# A helical minibinder against an LmrA/YxaF-like regulator domain

A tryptophan distinguishes the binding site on this target, a transcriptional regulator LmrA/YxaF-like C-terminal domain-containing protein from Streptosporangiales. Both helices of a 63-residue minibinder lie against its ring. All structures here are modeled, so every effect on binding is a prediction and not a measurement.

Target sequence: MDGCPVTTTALETVGRAPDIQQAVAQAFEHWRGLVSDRLRRAGIAEDDARDLACTVINTLEGAELAAQFSRTEKPLEIAGTHLARLINSYR

Starting binder: MKEEELEMARRIIRILKALIKVLEVAAEKVDDEDIARLFRKIVEEAKGLKKIAEEMVEEAERR

Computed backbone of the complex, before any changes:
């Protein structure tokens, strides 16, 4: 699919599929869309589903940094637990 | 592969590892089974991408 990575990549038009950085960015965009769509199908309002999916993906760096700093997976466990609680609360 | 790209690949590996752990935990605790199944699917895809990134780093370190 020559889908529409939104024209927001107009800042940079690398165009090379083998770049692992670009492949991961495209995967995150894809996963964010899948999560948003599933949340909408679960009855969460459209804007909330989109924002929730975006927030989950965007906070991973903070949780990863906290895990490295503390040398434990506890921050990641906390993030996953509260992600689930938040999703369950919208039912 | 440039040194900057190698460092980015290593960071990507760490982020994917974190994503995998977060979603594995969330999948165990969400009430909606369709959401849990989606999270597990994303986990499997992230594991595949992480393996590719690891292989790139290993290859670059061999020159």
């Amino acid at each position: 699919m020559d889908g529409c990575p939104v024209t927001t990549t107009a800042l940079e038009t690398v165009g090379r599929a083998p770049d692992i950085q670009q492949a991961v960015a495209q995967a995150f965009e894809h996963w964010r869309g899948l999560v948003s769509d599933r949340l909408r199908r679960a009855g969460i309002a459209e804007d909330d589903a989109r924002d929730l999916a975006c927030t989950v993906i965007n906070t991973l760096e903070g949780a990863e940094l906290a895990a490295q700093f503390s040398r434990t997976e506890k921050p990641l466990e906390i993030a996953g637990t509260h992600l689930a609680r938040l999703i369950n609360s919208y039912r | 592969m440039k040194e900057e790209e190698l460092e980015m690949a290593r960071r990507i590996i760490r982020i994917l590892k974190a994503l995998i752990k977060v979603l594995e935990v969330a999948a165990e605790k969400v009430d909606d089974e369709d959401i849990a199944r989606l999270f597990r699917k994303i986990v499997e895809e992230a594991k595949g991408l992480k393996k590719i990134a690891e292989e790139m780093v290993e290859e670059a370190e061999r020159r």

That tryptophan, target Trp31, shares a nonpolar surface with Val24, Phe28 and Leu60, bordered by charged Arg38, Glu64 and Glu73. Each candidate carries edits to the reference, the best binder so far, and is compared with it.

## The helical face and its charged borders

Candidate 1 changes Lys21 to Arg and Ala46 to Arg. In helix 1, Lys21 pairs with target Glu73 and touches Leu76 and Glu77; in helix 2, Ala46 rests on target Trp31. Against the target, the pair makes for a worse predicted binder and is dropped. Arg21 adds a salt bridge to Glu77, but Arg46 leaves Trp31, and binder Leu16 and Leu19 lose aromatic contacts. Arginine may be too large beside the tryptophan.

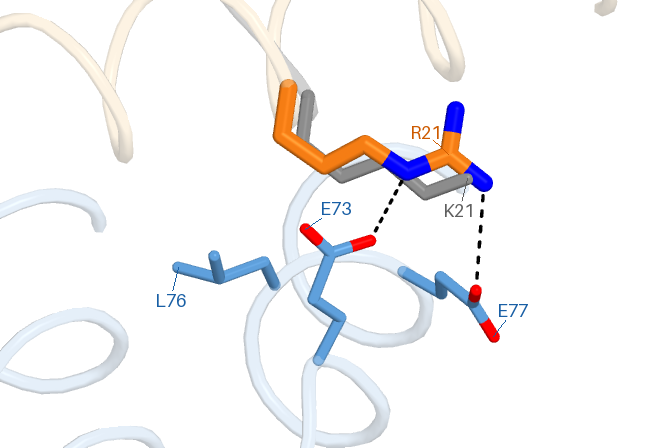
Lys21 to Arg near target Glu73, Leu76 and Glu77, with the old side chain gray, the new one orange and target residues blue. Dashes in these pictures mark polar contacts in a single prediction; the discussion ignores those that don't recur across predictions.

Candidate 2 changes Ile15 to Leu and Arg63 to Asn. Ile15, in helix 1, contacts target Phe28 and Glu61, while terminal Arg63 has no stable partner. Together, the edits are predicted to favor binding, and this candidate becomes the reference. Leu15 only grazes target Leu60 and Glu61, and Asn63 stays unengaged, so the contacts do not explain the gain.

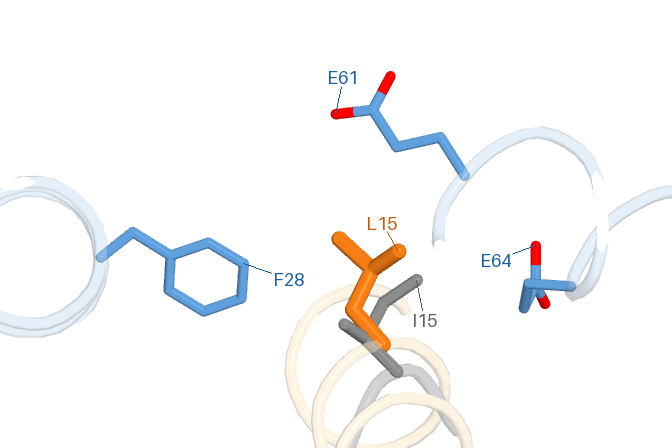
Ile15 to Leu near target Phe28, Glu61 and Glu64.

Candidate 3 changes Leu19 to Phe and Asp34 to Leu. Leu19 faces target Phe28, Trp31 and Leu60 from helix 1; Asp34, early in helix 2, pairs with target Arg38. Computed affinity stands about level with that of the reference, which is kept. Phe19 additionally reaches target Ile57, while Leu34 touches Arg38 without a salt bridge. The effects may cancel, or both may be small.

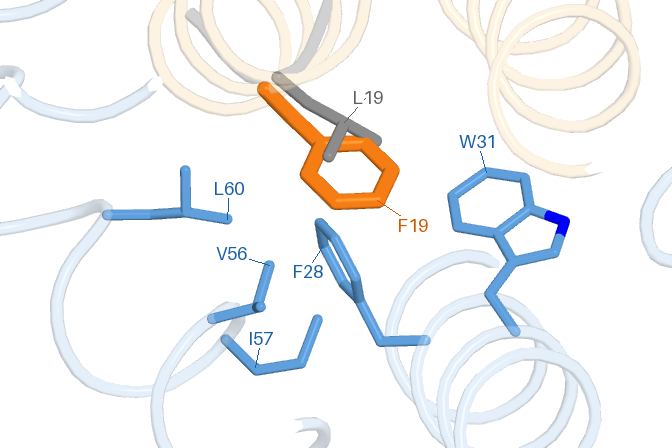
Leu19 to Phe among target Phe28, Trp31, Ile57 and Leu60.

Candidate 4 combines Lys21 to Pro, at the partner of target Glu73, with Ile52 to Tyr, at a helix 2 contact with target Val14. When these edits enter the binder, predicted affinity falls, and neither is retained. Pro21 merely brushes target Leu76, and Tyr52 meets target Ile20. Proline lacks a backbone amide hydrogen and plausibly disturbs helix 1, although the tyrosine may contribute.

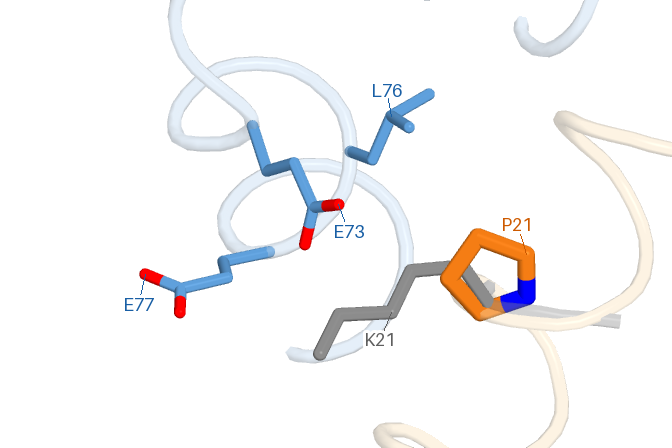
Lys21 to Pro beside target Glu73, Leu76 and Glu77.

Candidate 5 changes Ala18 to Ile and Ile42 to Leu. Ala18, in helix 1, sits against target Glu64 and Leu76; Ile42, in helix 2, against target Trp31. The prediction flags this pair as probably far looser than the reference, which stands. Ile18 adds target Ala63 and Leu42 keeps Trp31, but binder Leu16, Lys21 and Phe39 lose interactions. Altered branching at either site may unsettle the helices.

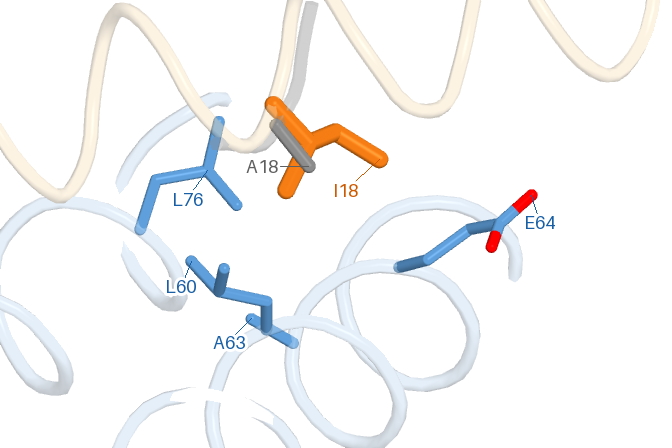
Ala18 to Ile among target Leu60, Ala63, Glu64 and Leu76.

Candidate 6 changes the same Ala18 to His, along with Ile35 to Asp where helix 2 touches target Arg38. The edits make for an essentially unchanged binder in the model and are not adopted. His18 hydrogen-bonds to target Glu64, and binder Asp35 and Asp32 both pair with Arg38. These polar gains may offset losses that include the salt bridge from binder Lys21.

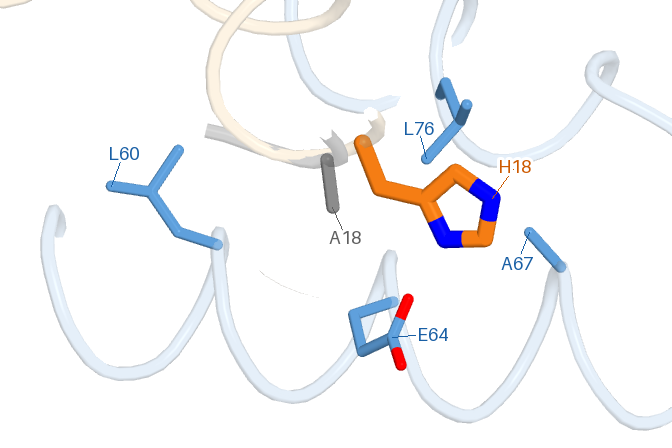
Ala18 to His among target Leu60, Glu64, Ala67 and Leu76.

## The connecting loop and adjoining helices

Candidate 7 changes Val30 to Ala and Asp34 to Glu. Val30, in the loop, rests on target Ala84, and Asp34 pairs with target Arg38. Within the binding region, these edits are expected to disfavor binding, and both are discarded. Glu34 preserves the salt bridge, whereas Ala30 scarcely reaches target Ala84 and Asn88, suggesting a cost from thinner loop packing.

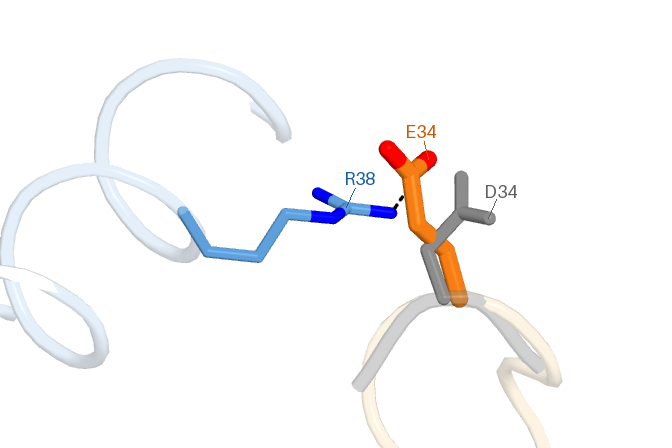
Asp34 to Glu beside target Arg38.

Candidate 8 changes Leu15 to Thr and Val22 to Ile, both in helix 1. Leu15 lightly touches target Leu60 and Glu61; Val22 nestles among target Leu60, Leu76 and Ala79. Predicted affinity stands roughly level with that of the reference, which remains. Thr15 meets target Phe28 and hydrogen-bonds to Glu64, while Ile22 keeps valine's partners. The new bonds may only repay the cost of displacing water.

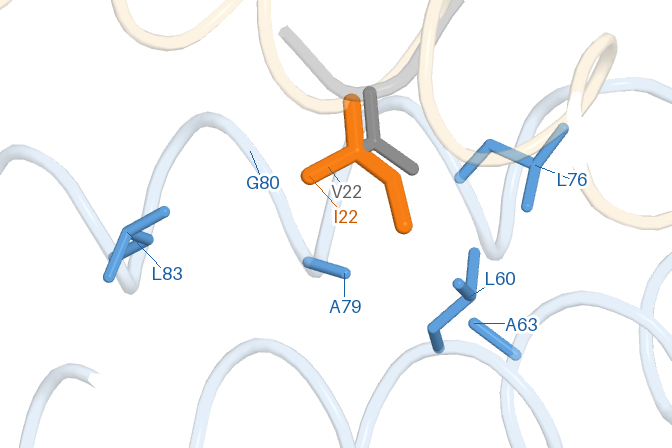
Val22 to Ile among target Leu60, Leu76, Ala79 and Leu83.

Candidate 9 changes Ala18 to Arg, beside target Glu64 and Leu76, and Asp31 to Asn. The binder's loop residue Asp31 makes a backbone hydrogen bond to target Asn88 and a salt bridge to Arg91. With these edits in place, modeled affinity falls, so neither carries forward. Arg18 bonds to the Glu64 backbone, but binder Arg14 loses its salt bridge there, and Asn31 loses Arg91. Either broken charge pair could matter.

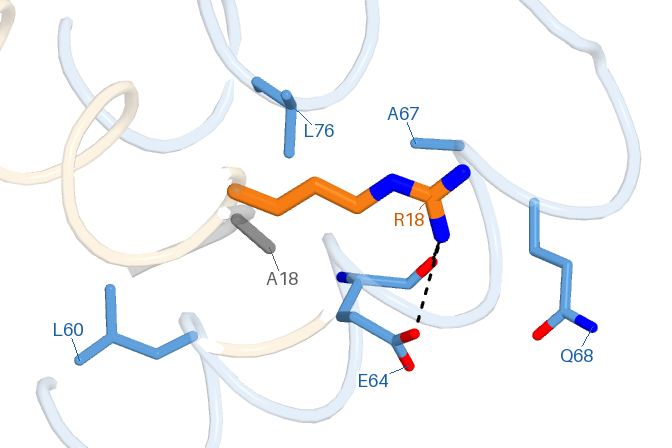
Ala18 to Arg near target Glu64, Ala67, Gln68 and Leu76.

Candidate 10 changes Ala26 to Asp and Lys29 to His, late in helix 1. Ala26 lies against target Gly80 and Leu83; Lys29 touches target Thr81 and makes a backbone hydrogen bond to Asn88. This pair is flagged as probably far looser in predicted binding and is set aside. Asp26 keeps only Gly80, and His29 has no lasting contact. A carboxylate likely suits this close, nonpolar approach poorly, though the edits cannot be separated.

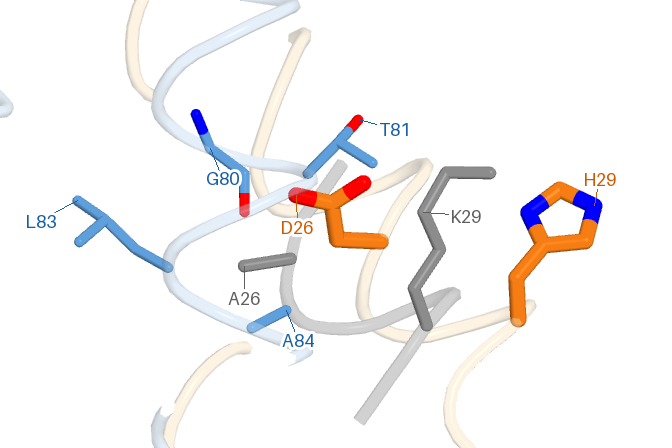
Ala26 to Asp and Lys29 to His opposite target Gly80, Thr81, Leu83 and Ala84.

Candidate 11 changes only Asp31 to Glu, at the loop contact with target Asn88 and Arg91. Against the target, the edit makes for a practically unchanged predicted binder, and the reference stays. Glu31 retains both the backbone hydrogen bond and the salt bridge, so the loop apparently tolerates a longer acid.

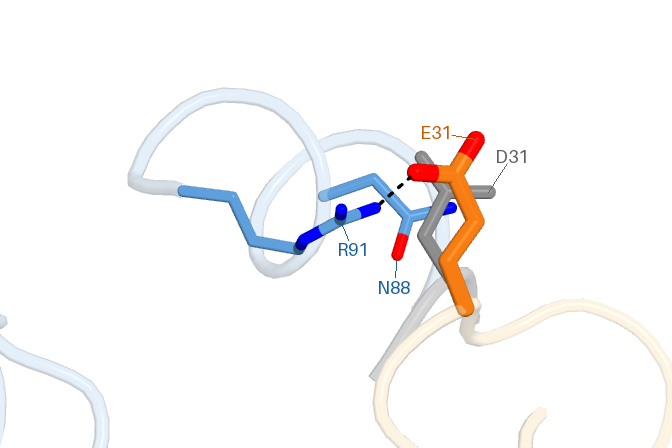
Asp31 to Glu beside target Asn88 and Arg91.

Candidate 12 changes Lys21 to Val, opposite target Glu73, Leu76 and Glu77, and Leu38 to Trp, where helix 2 meets target Leu34, Val35 and Arg38. The combination is computed to disfavor binding and is not kept. Val21 retains only Leu76 and Trp38 only Arg38, which binder Asp34 no longer reaches. Valine may be too short for its site, and tryptophan too bulky for leucine's.

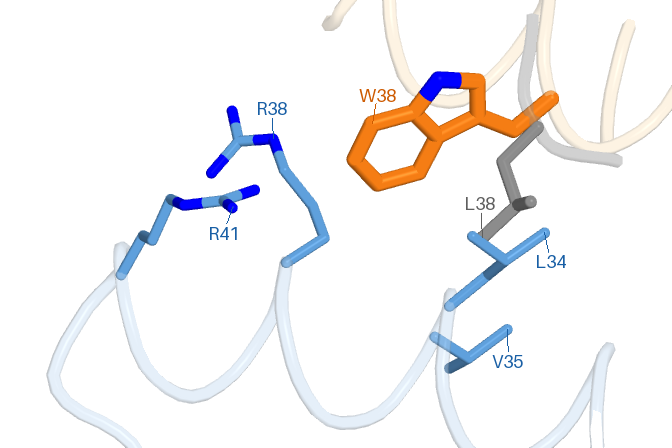
Leu38 to Trp near target Leu34, Val35, Arg38 and Arg41.

## The aromatic patch and the periphery

Candidate 13 changes Leu16 to Trp and Leu19 to Gln. Both helix 1 leucines touch target Trp31, and Leu19 also meets target Phe28 and Leu60. Predicted affinity stands above that of the reference, and both edits carry forward. Trp16 spans target Val24 and Trp31, while Gln19 keeps Trp31 and Leu60. The broader ring may cover this nonpolar patch better, outweighing salt bridges lost by binder Lys21 and Asp34, but neither edit is isolated here.

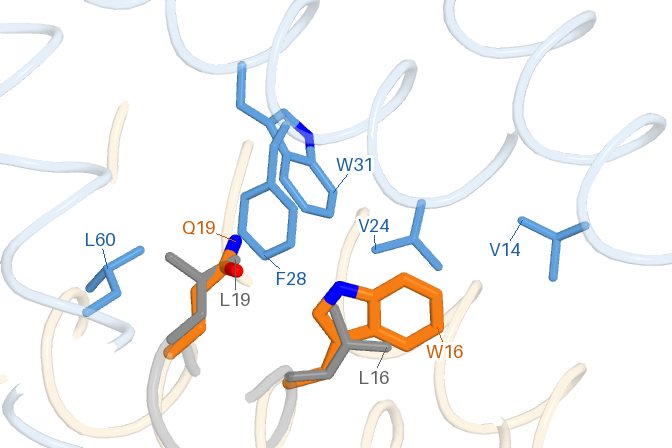
Leu16 to Trp and Leu19 to Gln near target Val24, Phe28, Trp31 and Leu60.

Candidate 14 changes Val30 to Ser, beside target Ala84, and Phe39 to Ile, where helix 2 contacts target Val35 and Ile87. When both enter the binder, expected affinity falls, and the reference is retained. Ser30 only skims Ala84, and Ile39 loses Val35. The binder also shifts, drawing its Leu15 off target Phe28 and Glu61 and its Trp16 off target Val24. The larger original residues probably help seat it.

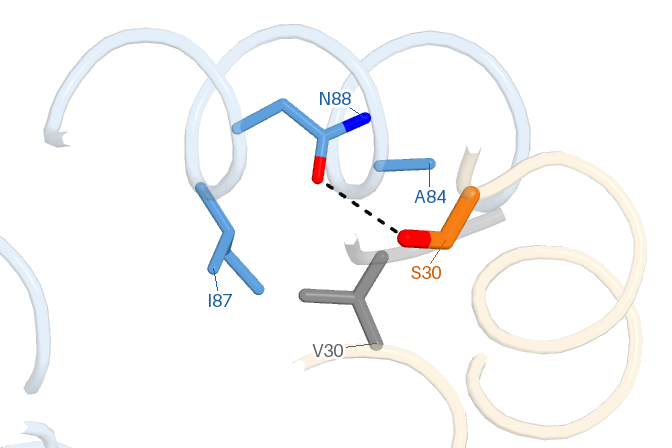
Val30 to Ser near target Ala84, Ile87 and Asn88.

Candidate 15 changes only Gln19 to Ala, at the contact with target Trp31 and Leu60. The prediction flags this candidate as probably tighter, and it becomes the reference. Ala19 touches only Leu60, while binder Trp16 gains target Phe28. Removing a polar amide from nonpolar surroundings may help, as may the room left for the neighboring tryptophan.

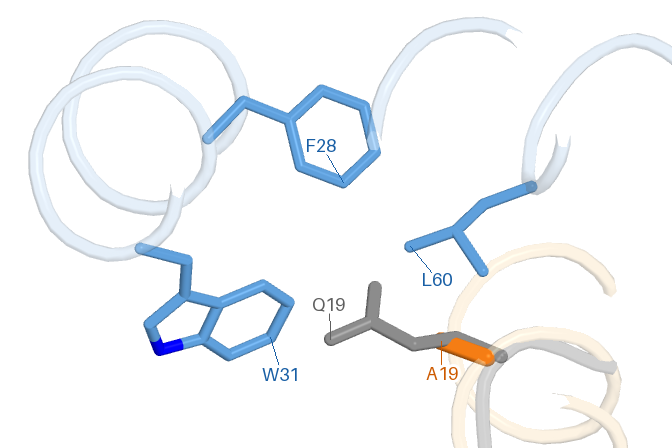
Gln19 to Ala near target Phe28, Trp31 and Leu60.

Candidate 16 changes Met8 to Gln and Asp31 to Ser. Met8, early in helix 1, touches target Gln21, and Asp31 now engages only target Asn88. The edits make for a binder of about the same predicted strength and are not adopted. Gln8 just grazes target Ile20, while Ser31 keeps the backbone bond to Asn88 and adds further hydrogen bonding, perhaps balancing the lost packing.

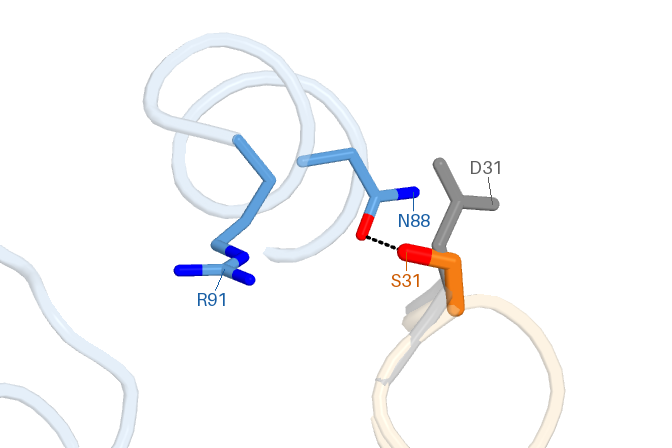
Asp31 to Ser beside target Asn88 and Arg91.

## The whole interface

Candidate 15 is the best design overall, with predicted binding far better than that of the start. Its net edits are Ile15 to Leu, Leu16 to Trp, Leu19 to Ala and Arg63 to Asn.

Final binder: MKEEELEMARRIIRLWKAAIKVLEVAAEKVDDEDIARLFRKIVEEAKGLKKIAEEMVEEAERN

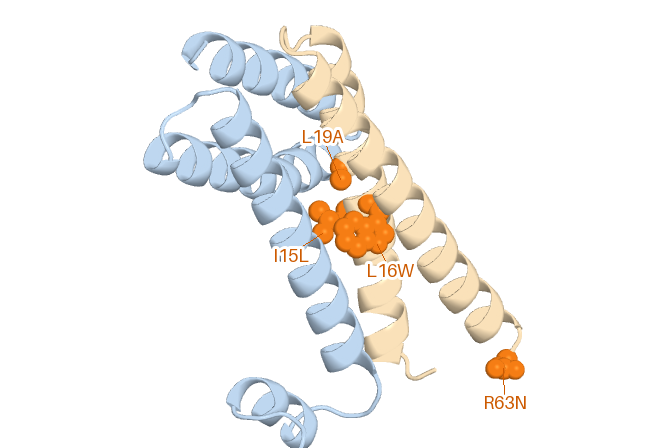
The final complex, with the target pale blue, the binder pale orange and side chains that differ from the start as orange spheres.

The predictions favor a nonpolar binder face centered on Trp16, which covers target Val24, Phe28 and Trp31, with alanine preferred over glutamine at neighboring position 19. Binder Ile42, Ala46 and Leu49 surround the target tryptophan, and Glu45 hydrogen-bonds to it. Aliphatic Leu15, Val22 and Leu38 extend the binder's packing. At the borders, binder Arg14 complements target Glu64, and position 31 keeps its backbone bond to target Asn88 with various polar side chains.

The cautions are less certain because they come from paired edits. In the binder, the predictions disfavor proline at 21, charge at the close contacts 26 and 46, tryptophan at 38, and smaller residues at 30 and 39. Isoleucine and arginine at 18 also accompany losses, although histidine appears tolerated. Overall, they favor a close fit around the target's aromatic residues over additional salt bridges.